A lysine in a loop, with an acidic residue close by on either side, marked the site on the target, a DUF1330 domain-containing protein. The site also took in a helix and neighboring strands. The binder was an antibody Fv. All structures and binding effects here were computed, and none was tested experimentally.

Target: MPKGYVIITEDIKDPAGMAEYAKAAGPTMGGATILAVDQKAEVVEGTWHGTQTVVLEFPSVEAAREWYFSDAYQAAAKIRQSVADCNGVILSGFSS

Starting Fv: VH: EVQLQESGPSLVKPSQTLSLTCSVTGDVKSNNEWNWIRKFPGNKLEYMGYIDNRGSTYYSPSLKSRISITRDTSKNQHYLQLNSVTSEDTATYYCASSLLFFFGTLFYWGQGTTLTVSS VL: DIVMTQSHKFMSTSVGHRVSITCKASQDIRVLLAWYQQKPGQSPKLLIYWADVRHTGVPDRFTGSGSGTDFTLTISNVQSEDLADYFCQQAYDEPPTFGGGTKLEIK

Structure prediction before any mutation:
């Protein structure tokens, strides 16, 4: 079963508010592995959105979707979106 | 979780440079930050600065002219240098780990090393 | 710099009792407040972060509360091993700053 990945870039407008997001999001993250949280990503071509890039891994794309669209995470996501301009994607890993 | 251990001299003369090493073992993460904190006689804690896993540093403004924090990733060590010390730099020095996403919360502390600045 | 004030340098209590240690910030720090315990001869240990989130392994008798400028660490059912200095720390603005500490004595 291919892994699911979530990549979120965050142009953080309110750093203290991001802590409130993290506090709300933390309880929802049991099925995720945090692969990267990087505020100094090296741009090697083009332009890159955000001051921070987050990479999450889930057991499947469906698990990533269930997490992202859950009521609990969506409540946390409203906080994140109020304090940062964000881009987000769900990606499929390779079949194994 | 990580384990941290400070090492270095226990006595430094005024005007010299204090140099301390923090050795790290355990589950090091890509978003770790490596902090230095000191505790003065009289029980006051002062935050000194950090270095992250990309080599980016922060120094408290009161120390910025005298402090340097560096690292050797091959040894899992980071280093504090404090120049031009005076008796007011006598303190117990701690290294501590934080995580970028946790906004300066100091999750794990070393045992501390006491440094005296005296002639 | 944000000034963190712990108004009581010393507090005394008995095993089984409940004690509350207070910390006041000189400005609004939202929930970006941590509590540390330092037992005699030991280094500080994180108890609570983000005002009310217990760090892994910390007994549930330790409870954090507050937001903005006024914060409280409550220890229920105090045990003899709770003899320690307790420090608050704001992480809202650089540099992080600490309270002056509250020494808890157990009769």
């Amino acid at each position: 079963m291919p892994k699911g990945y979530v990549i979120i870039t965050e142009d953080i407008k309110d750093p203290a508010g991001m802590a409130e997001y993290a506090k709300a999001a933390g309880p929802t993250m049991g099925g995720a592995t945090i692969l990267a949280v990087d505020q100094k990503a090296e741009v090697v071509e083009g332009t890159w959105h955000g001051t921070q890039t987050v990479v999450l891994e889930f057991p499947s794309v469906e698990a990533a979707r269930e997490w992202y669209f859950s009521d609990a995470y969506q409540a946390a996501a409203k906080i994140r979106q109020s304090v940062a301009d964000c881009n987000g994607v769900i990606l499929s890993g390779f079949s194994s | 979780e990580v384990q941290l251990q400070e090492s270095g001299p226990s006595l430094v003369k005024p005007s010299q440079t204090l140099s301390l090493t923090c050795s790290v073992t355990g589950d090091v993460k890509s978003n770790n930050e490596w902090n230095w904190i000191r505790k003065f006689p009289g029980n006051k804690l002062e935050y000194m600065g950090y270095i992250d896993n990309r080599g980016s540093t922060y120094y408290s403004p009161s120390l910025k002219s005298r402090i340097s924090i560096t690292r050797d990733t091959s040894k899992n060590q980071h280093y504090l240098q404090l120049n031009s010390v005076t008796s007011e730099d006598t303190a117990t020095y701690y290294c501590a780990s934080s995580l970028l996403f946790f906004f300066g919360t100091l999750f794990y502390w070393g045992q501390g090393t006491t440094l005296t600045v005296s002639s | 710099d944000i000034v963190m004030t712990q108004s009581h340098k010393f507090m005394s209590t008995s095993v089984g009792h409940r004690v509350s240690i207070t910390c006041k910030a000189s400005q609004d720090i939202r929930v970006l407040l941590a509590w540390y315990q330092q037992k005699p001869g030991q280094s500080p240990k994180l108890l609570i972060y983000w005002a009310d989130v217990r760090h892994t392994g910390v007994p549930d008798r330790f409870t954090g509360s507050g937001s903005g400028t006024d914060f409280t660490l409550t220890i229920s059912n105090v045990q003899s091993e709770d003899l320690a200095d307790y420090f608050c720390q704001q992480a809202y603005d650089e540099p992080p700053t600490f309270g002056g500490g509250t020494k808890l004595e157990i009769k």

Numbering ran sequentially along each chain. Binder residues carry VH or VL, and all others belong to the target. The starting Fv had no reliable modeled placement and served as the first working design.

Trial 1. Carrying VH S56D + VL V31I, the Fv was predicted to bind far more strongly. VH D56, in CDR-H2, formed a salt bridge with K40, while VL I31, in CDR-L1, lay against E20 and K23 on the helix. An added charge and a longer aliphatic side chain plausibly anchored different parts of the site, though their shares could not be separated. Both entered the working design.

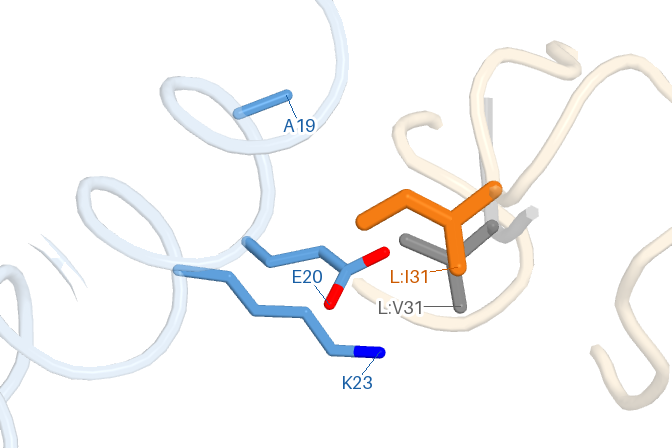
VL V31I beside target A19, E20 and K23, with the old side chain gray, the new one orange and target residues blue. These views use one predicted model apiece and draw its polar contacts as dashes; the text counts only contacts that most of the models share.

Trial 2. The VH D52N + VL I31L variant's predicted affinity fell sharply. VL L31 kept E20 but lost K23, suggesting that branching mattered against the helix. VH 52, in CDR-H2, had no stable contact either way, although the swap removed a negative charge. VH F101 picked up Y21, but the pair was dropped.

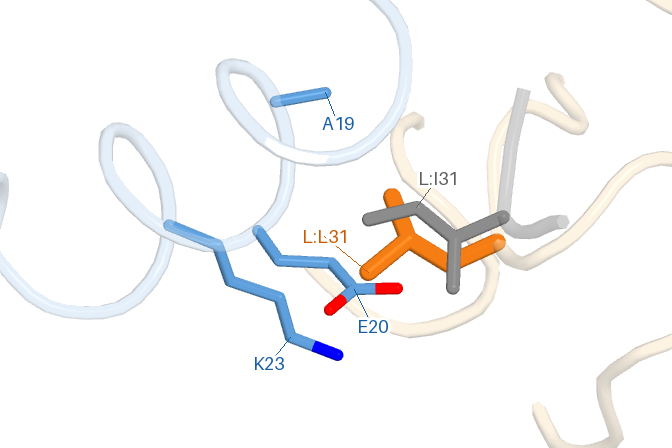
VL I31L near target A19, E20 and K23.

Trial 3. After VH R54V + VH D56Y + VH L100H, the model showed a loss in affinity. VH R54 had formed a salt bridge with D38, rested on K40 and hydrogen-bonded to its backbone. Valine only grazed K40, as did the tyrosine replacing VH D56. VH H100, in CDR-H3, added a hydrogen bond to Q39, apparently too little to offset the lost charge pairing. None was kept.

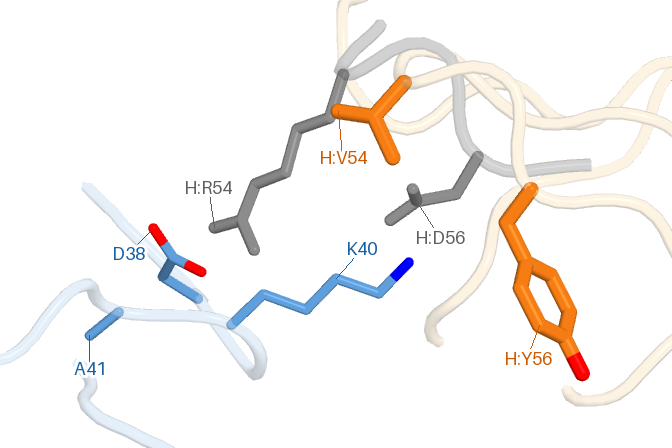
VH R54V and VH D56Y with target D38, K40 and A41.

Trial 4. For VH N53Y + VH F101L + VL V53T, predicted binding moved upward. VH Y53 brushed V37 and D38, where asparagine had made no lasting contact. VH L101 held V37 but gave up A22, and VL T53, in CDR-L2, loosened on K23. These mostly lighter contacts did not explain the gain. All three swaps joined the working design.

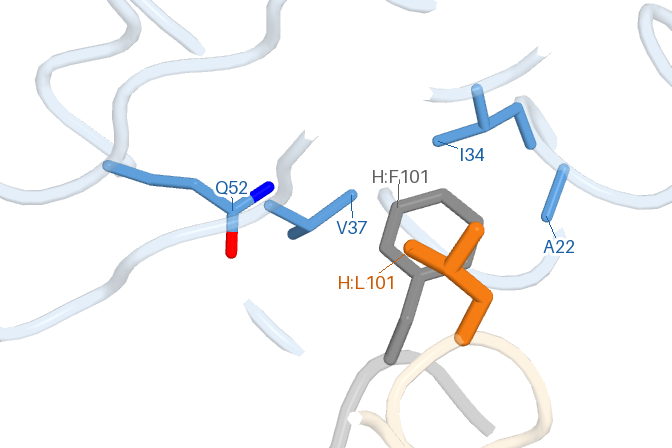
VH F101L among target A22, I34, V37 and Q52.

Trial 5. With VH R54D + VH F103I, the computed verdict was weaker binding. The charge reversal replaced a salt bridge to D38 with a likely repulsion. VH I103 also lost the ring's contact with M18 and A19. VH D52 gained a salt bridge to K40 and VL partners aside, VH L100 settled against Q39, but the working design stayed unchanged.

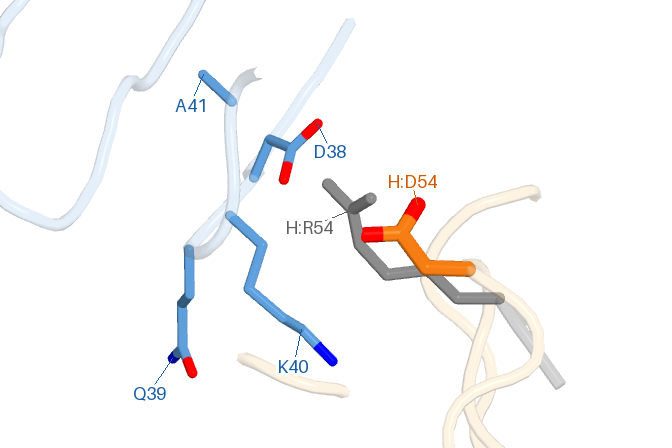
VH R54D beside target D38, Q39, K40 and A41.

Trial 6. Carrying VH L101I + VL D52Y, the Fv was probably a far weaker binder, and the model could no longer place it reliably. VH L101 had rested on V37, and VL D52 had paired with K23. Tyrosine could not supply that charge, and isoleucine's earlier branch may have fitted poorly. Both were discarded.

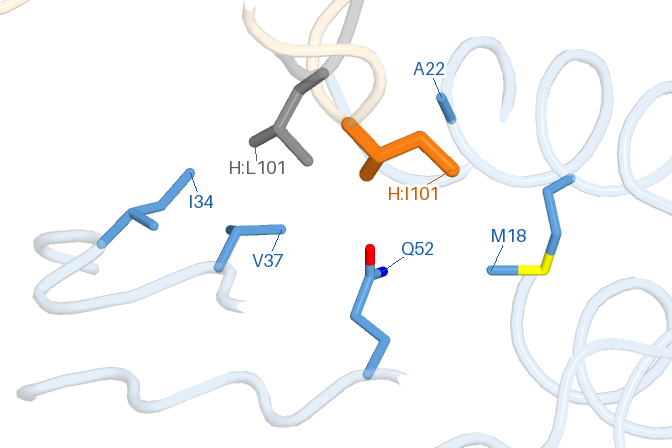
VH L101I with target M18, A22, I34, V37 and Q52.

Trial 7. The VL R30N + VL L32D variant's modeled affinity dropped steeply, again with no dependable placement. VL R30 had paired with D14 and touched A16, while VL L32 had covered A16 and A19. The swaps removed a positive charge and put a carboxylate where leucine had met alanines, both plausible penalties. Neither was kept.

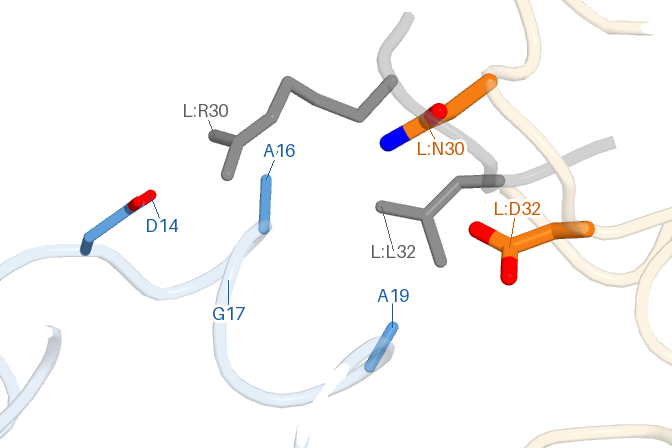
VL R30N and VL L32D near target D14, A16, G17 and A19.

Trial 8. After VH F103W + VL I31K, a large loss in affinity was predicted, and the Fv docked differently. Contacts from VH 103 to M18 and A19, and from VL 31 to E20, disappeared. The bigger ring may have been hard to accommodate, and lysine formed no salt bridge with E20. The pair was set aside.

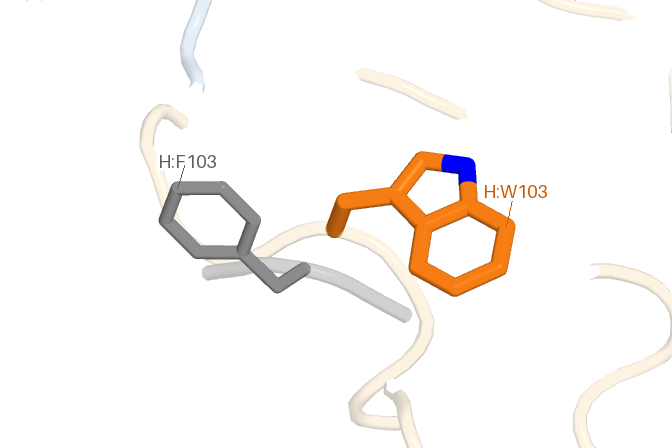
VH F103W, with the old binder overlaid on the new pose and no target residue near enough to draw.

Trial 9. For VH F103L + VL D52T, predicted binding moved far downward. VH L103 left M18 and A19 and only skimmed V37, while VL T52 lost the K23 salt bridge. The Fv shifted, pulling VL R30 off D14 and A16, and VL L32 off A16. As in trial 6, losing VL D52 may have loosened the hold on the helix. Both swaps were dropped.

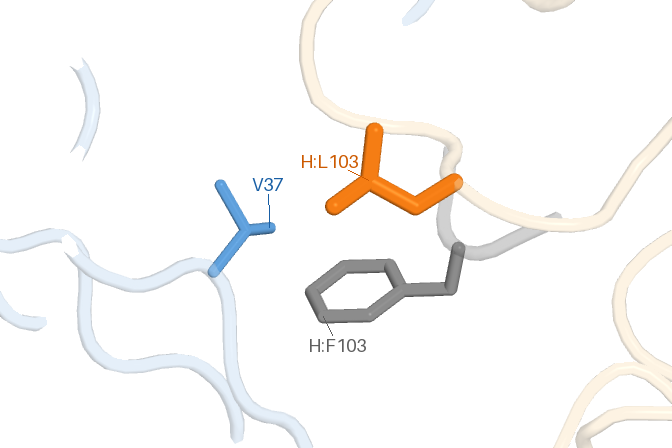
VH F103L near target V37, with the old binder overlaid on the new pose.

Trial 10. With VH V28S + VH F103E, the computed verdict was improved binding. VH E103 traded contact with M18 and A19 for a hydrogen bond to Q39. VH 28, in CDR-H1, made no consistent contact before or after. Elsewhere, VH N31 hydrogen-bonded to the V37 backbone, VH D52 paired with K40, and VH Y53 pressed against D38. The gain may have come from this closer fit along the strand and loop. Both swaps were carried forward.

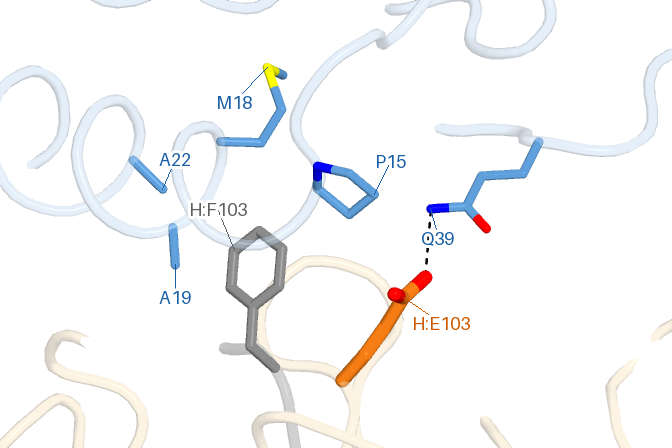
VH F103E with target P15, M18, A19, A22 and Q39.

Trial 11. Carrying VH L100P + VL T53L, the Fv was expected to bind more weakly. VH L100 had spanned V37, D38 and Q39, and proline lost that footing, perhaps through its short reach or constrained backbone. VL L53 sat more firmly on K23 than threonine had, apparently without compensating. Neither was retained.

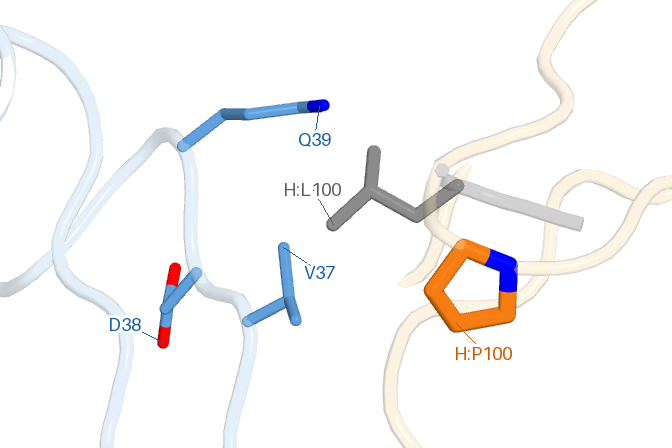
VH L100P beside target V37, D38 and Q39.

Trial 12. The VH Y53I + VH L100Q + VL D52S variant's predicted affinity decreased greatly, and its placement became uncertain. VH Y53 had by then been hydrogen-bonding to D38 and the Q39 backbone, which an isoleucine side chain could not do. Serine removed the charge facing K23, and glutamine replaced the leucine over V37 to Q39. Blame could not be assigned, and all were discarded.

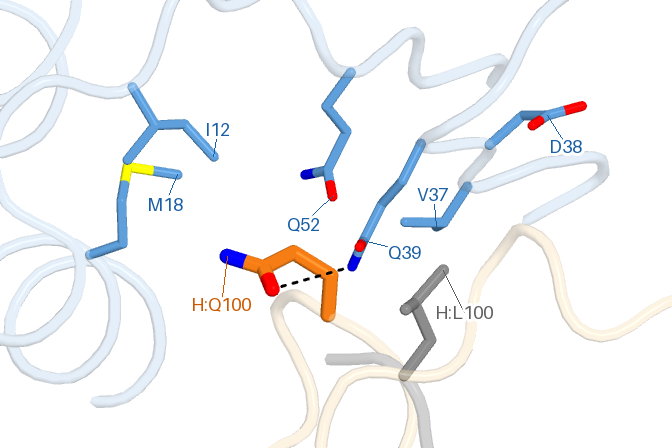
VH L100Q among target I12, M18, V37, D38, Q39 and Q52.

Trial 13. After VH L101S + VL R30H, the model showed reduced affinity. VH S101 made only glancing contact with V37, Q39 and Q52, where leucine had sat firmly on V37. VL H30 kept A16 but lost arginine's salt bridges to D14 and E20, consistent with a shorter, mostly neutral side chain. The working design stood.

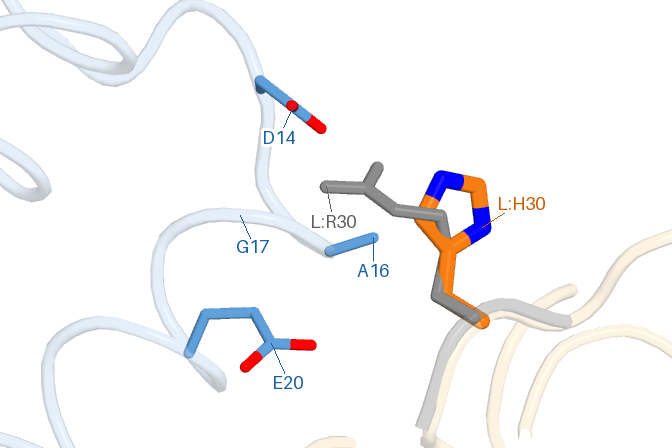
VL R30H with target D14, A16, G17 and E20.

Trial 14. For VH N31S + VH D56F, the predicted direction was steeply downward, with a different docking. VH S31 lost the hydrogen bond to the V37 backbone, and VH F56 lost the K40 salt bridge. As in trial 3, an aromatic ring seemed a poor substitute for that aspartate. Neither swap was kept.

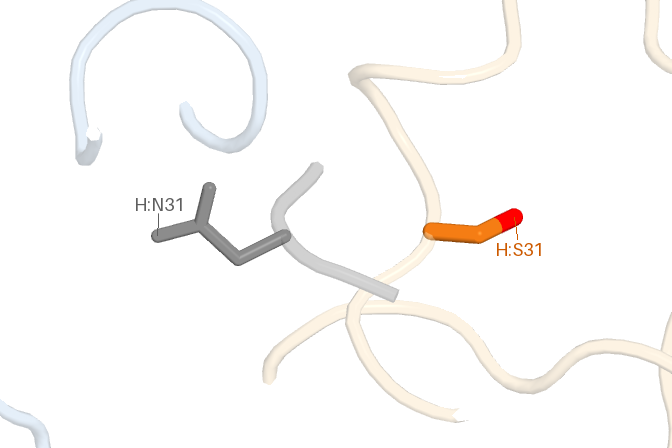
VH N31S, with the old binder overlaid on the new pose and no target residue within drawing range.

Trial 15. With VH L100Q + VH E103N, computed binding held about steady. VH Q100 stayed against Q39 and hydrogen-bonded to the V37 backbone. VH N103 lost the Q39 hydrogen bond and just reached P15, while VH L101 came off V37. Gains and losses may have balanced, and glutamine at VH 100 looked tolerable, at least in this pairing. The swaps were not adopted.

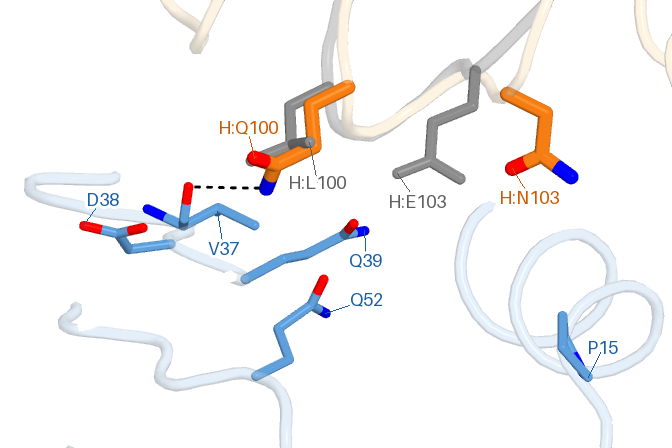
VH L100Q and VH E103N near target P15, V37, D38, Q39 and Q52.

The best design was that of trial 10, carrying VH V28S + VH N53Y + VH S56D + VH F101L + VH F103E + VL V31I + VL V53T. It had a confidently modeled interface and was predicted to bind far better than the start.

Final Fv: VH: EVQLQESGPSLVKPSQTLSLTCSVTGDSKSNNEWNWIRKFPGNKLEYMGYIDYRGDTYYSPSLKSRISITRDTSKNQHYLQLNSVTSEDTATYYCASSLLLFEGTLFYWGQGTTLTVSS VL: DIVMTQSHKFMSTSVGHRVSITCKASQDIRILLAWYQQKPGQSPKLLIYWADTRHTGVPDRFTGSGSGTDFTLTISNVQSEDLADYFCQQAYDEPPTFGGGTKLEIK

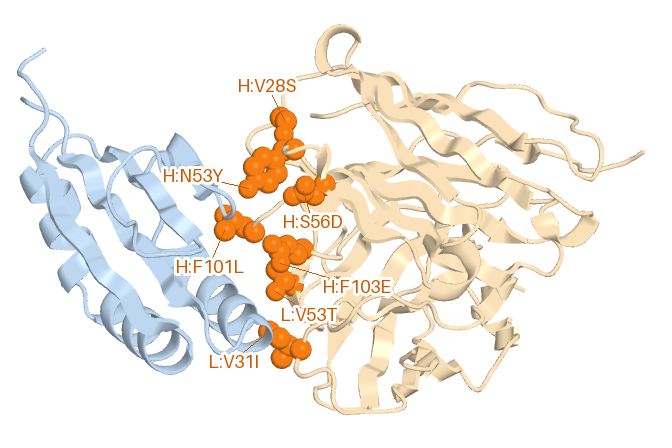
The final complex, target pale blue and binder pale orange, with side chains that differ from the start as orange spheres.

The predictions favored matched charges across the site, although no swap was tested alone. On the strand and loop, that meant aspartates at VH 52 and VH 56 for K40, and arginine at VH 54 for D38. Around the helix, it meant arginine at VL 30 for D14 and E20, and aspartate at VL 52 for K23.

Between these, the models favored nonpolar cover: VL I31 on E20 and K23, VL L32 and VL Y92 on A16, VL W50 along A19, A22 and K23, and leucines at VH 100 and VH 101 over V37. Hydrogen bonds from VH N31, VH Y53 and VH E103 completed the hold on V37 to Q39.

The predictions argued against neutralizing or reversing the paired charges, putting charge at VL 31 or VL 32, placing proline at VH 100, or shrinking VH 101 to serine. Even exchanges between leucine and isoleucine, at VL 31 and VH 101, appeared only in variants predicted to bind far more weakly.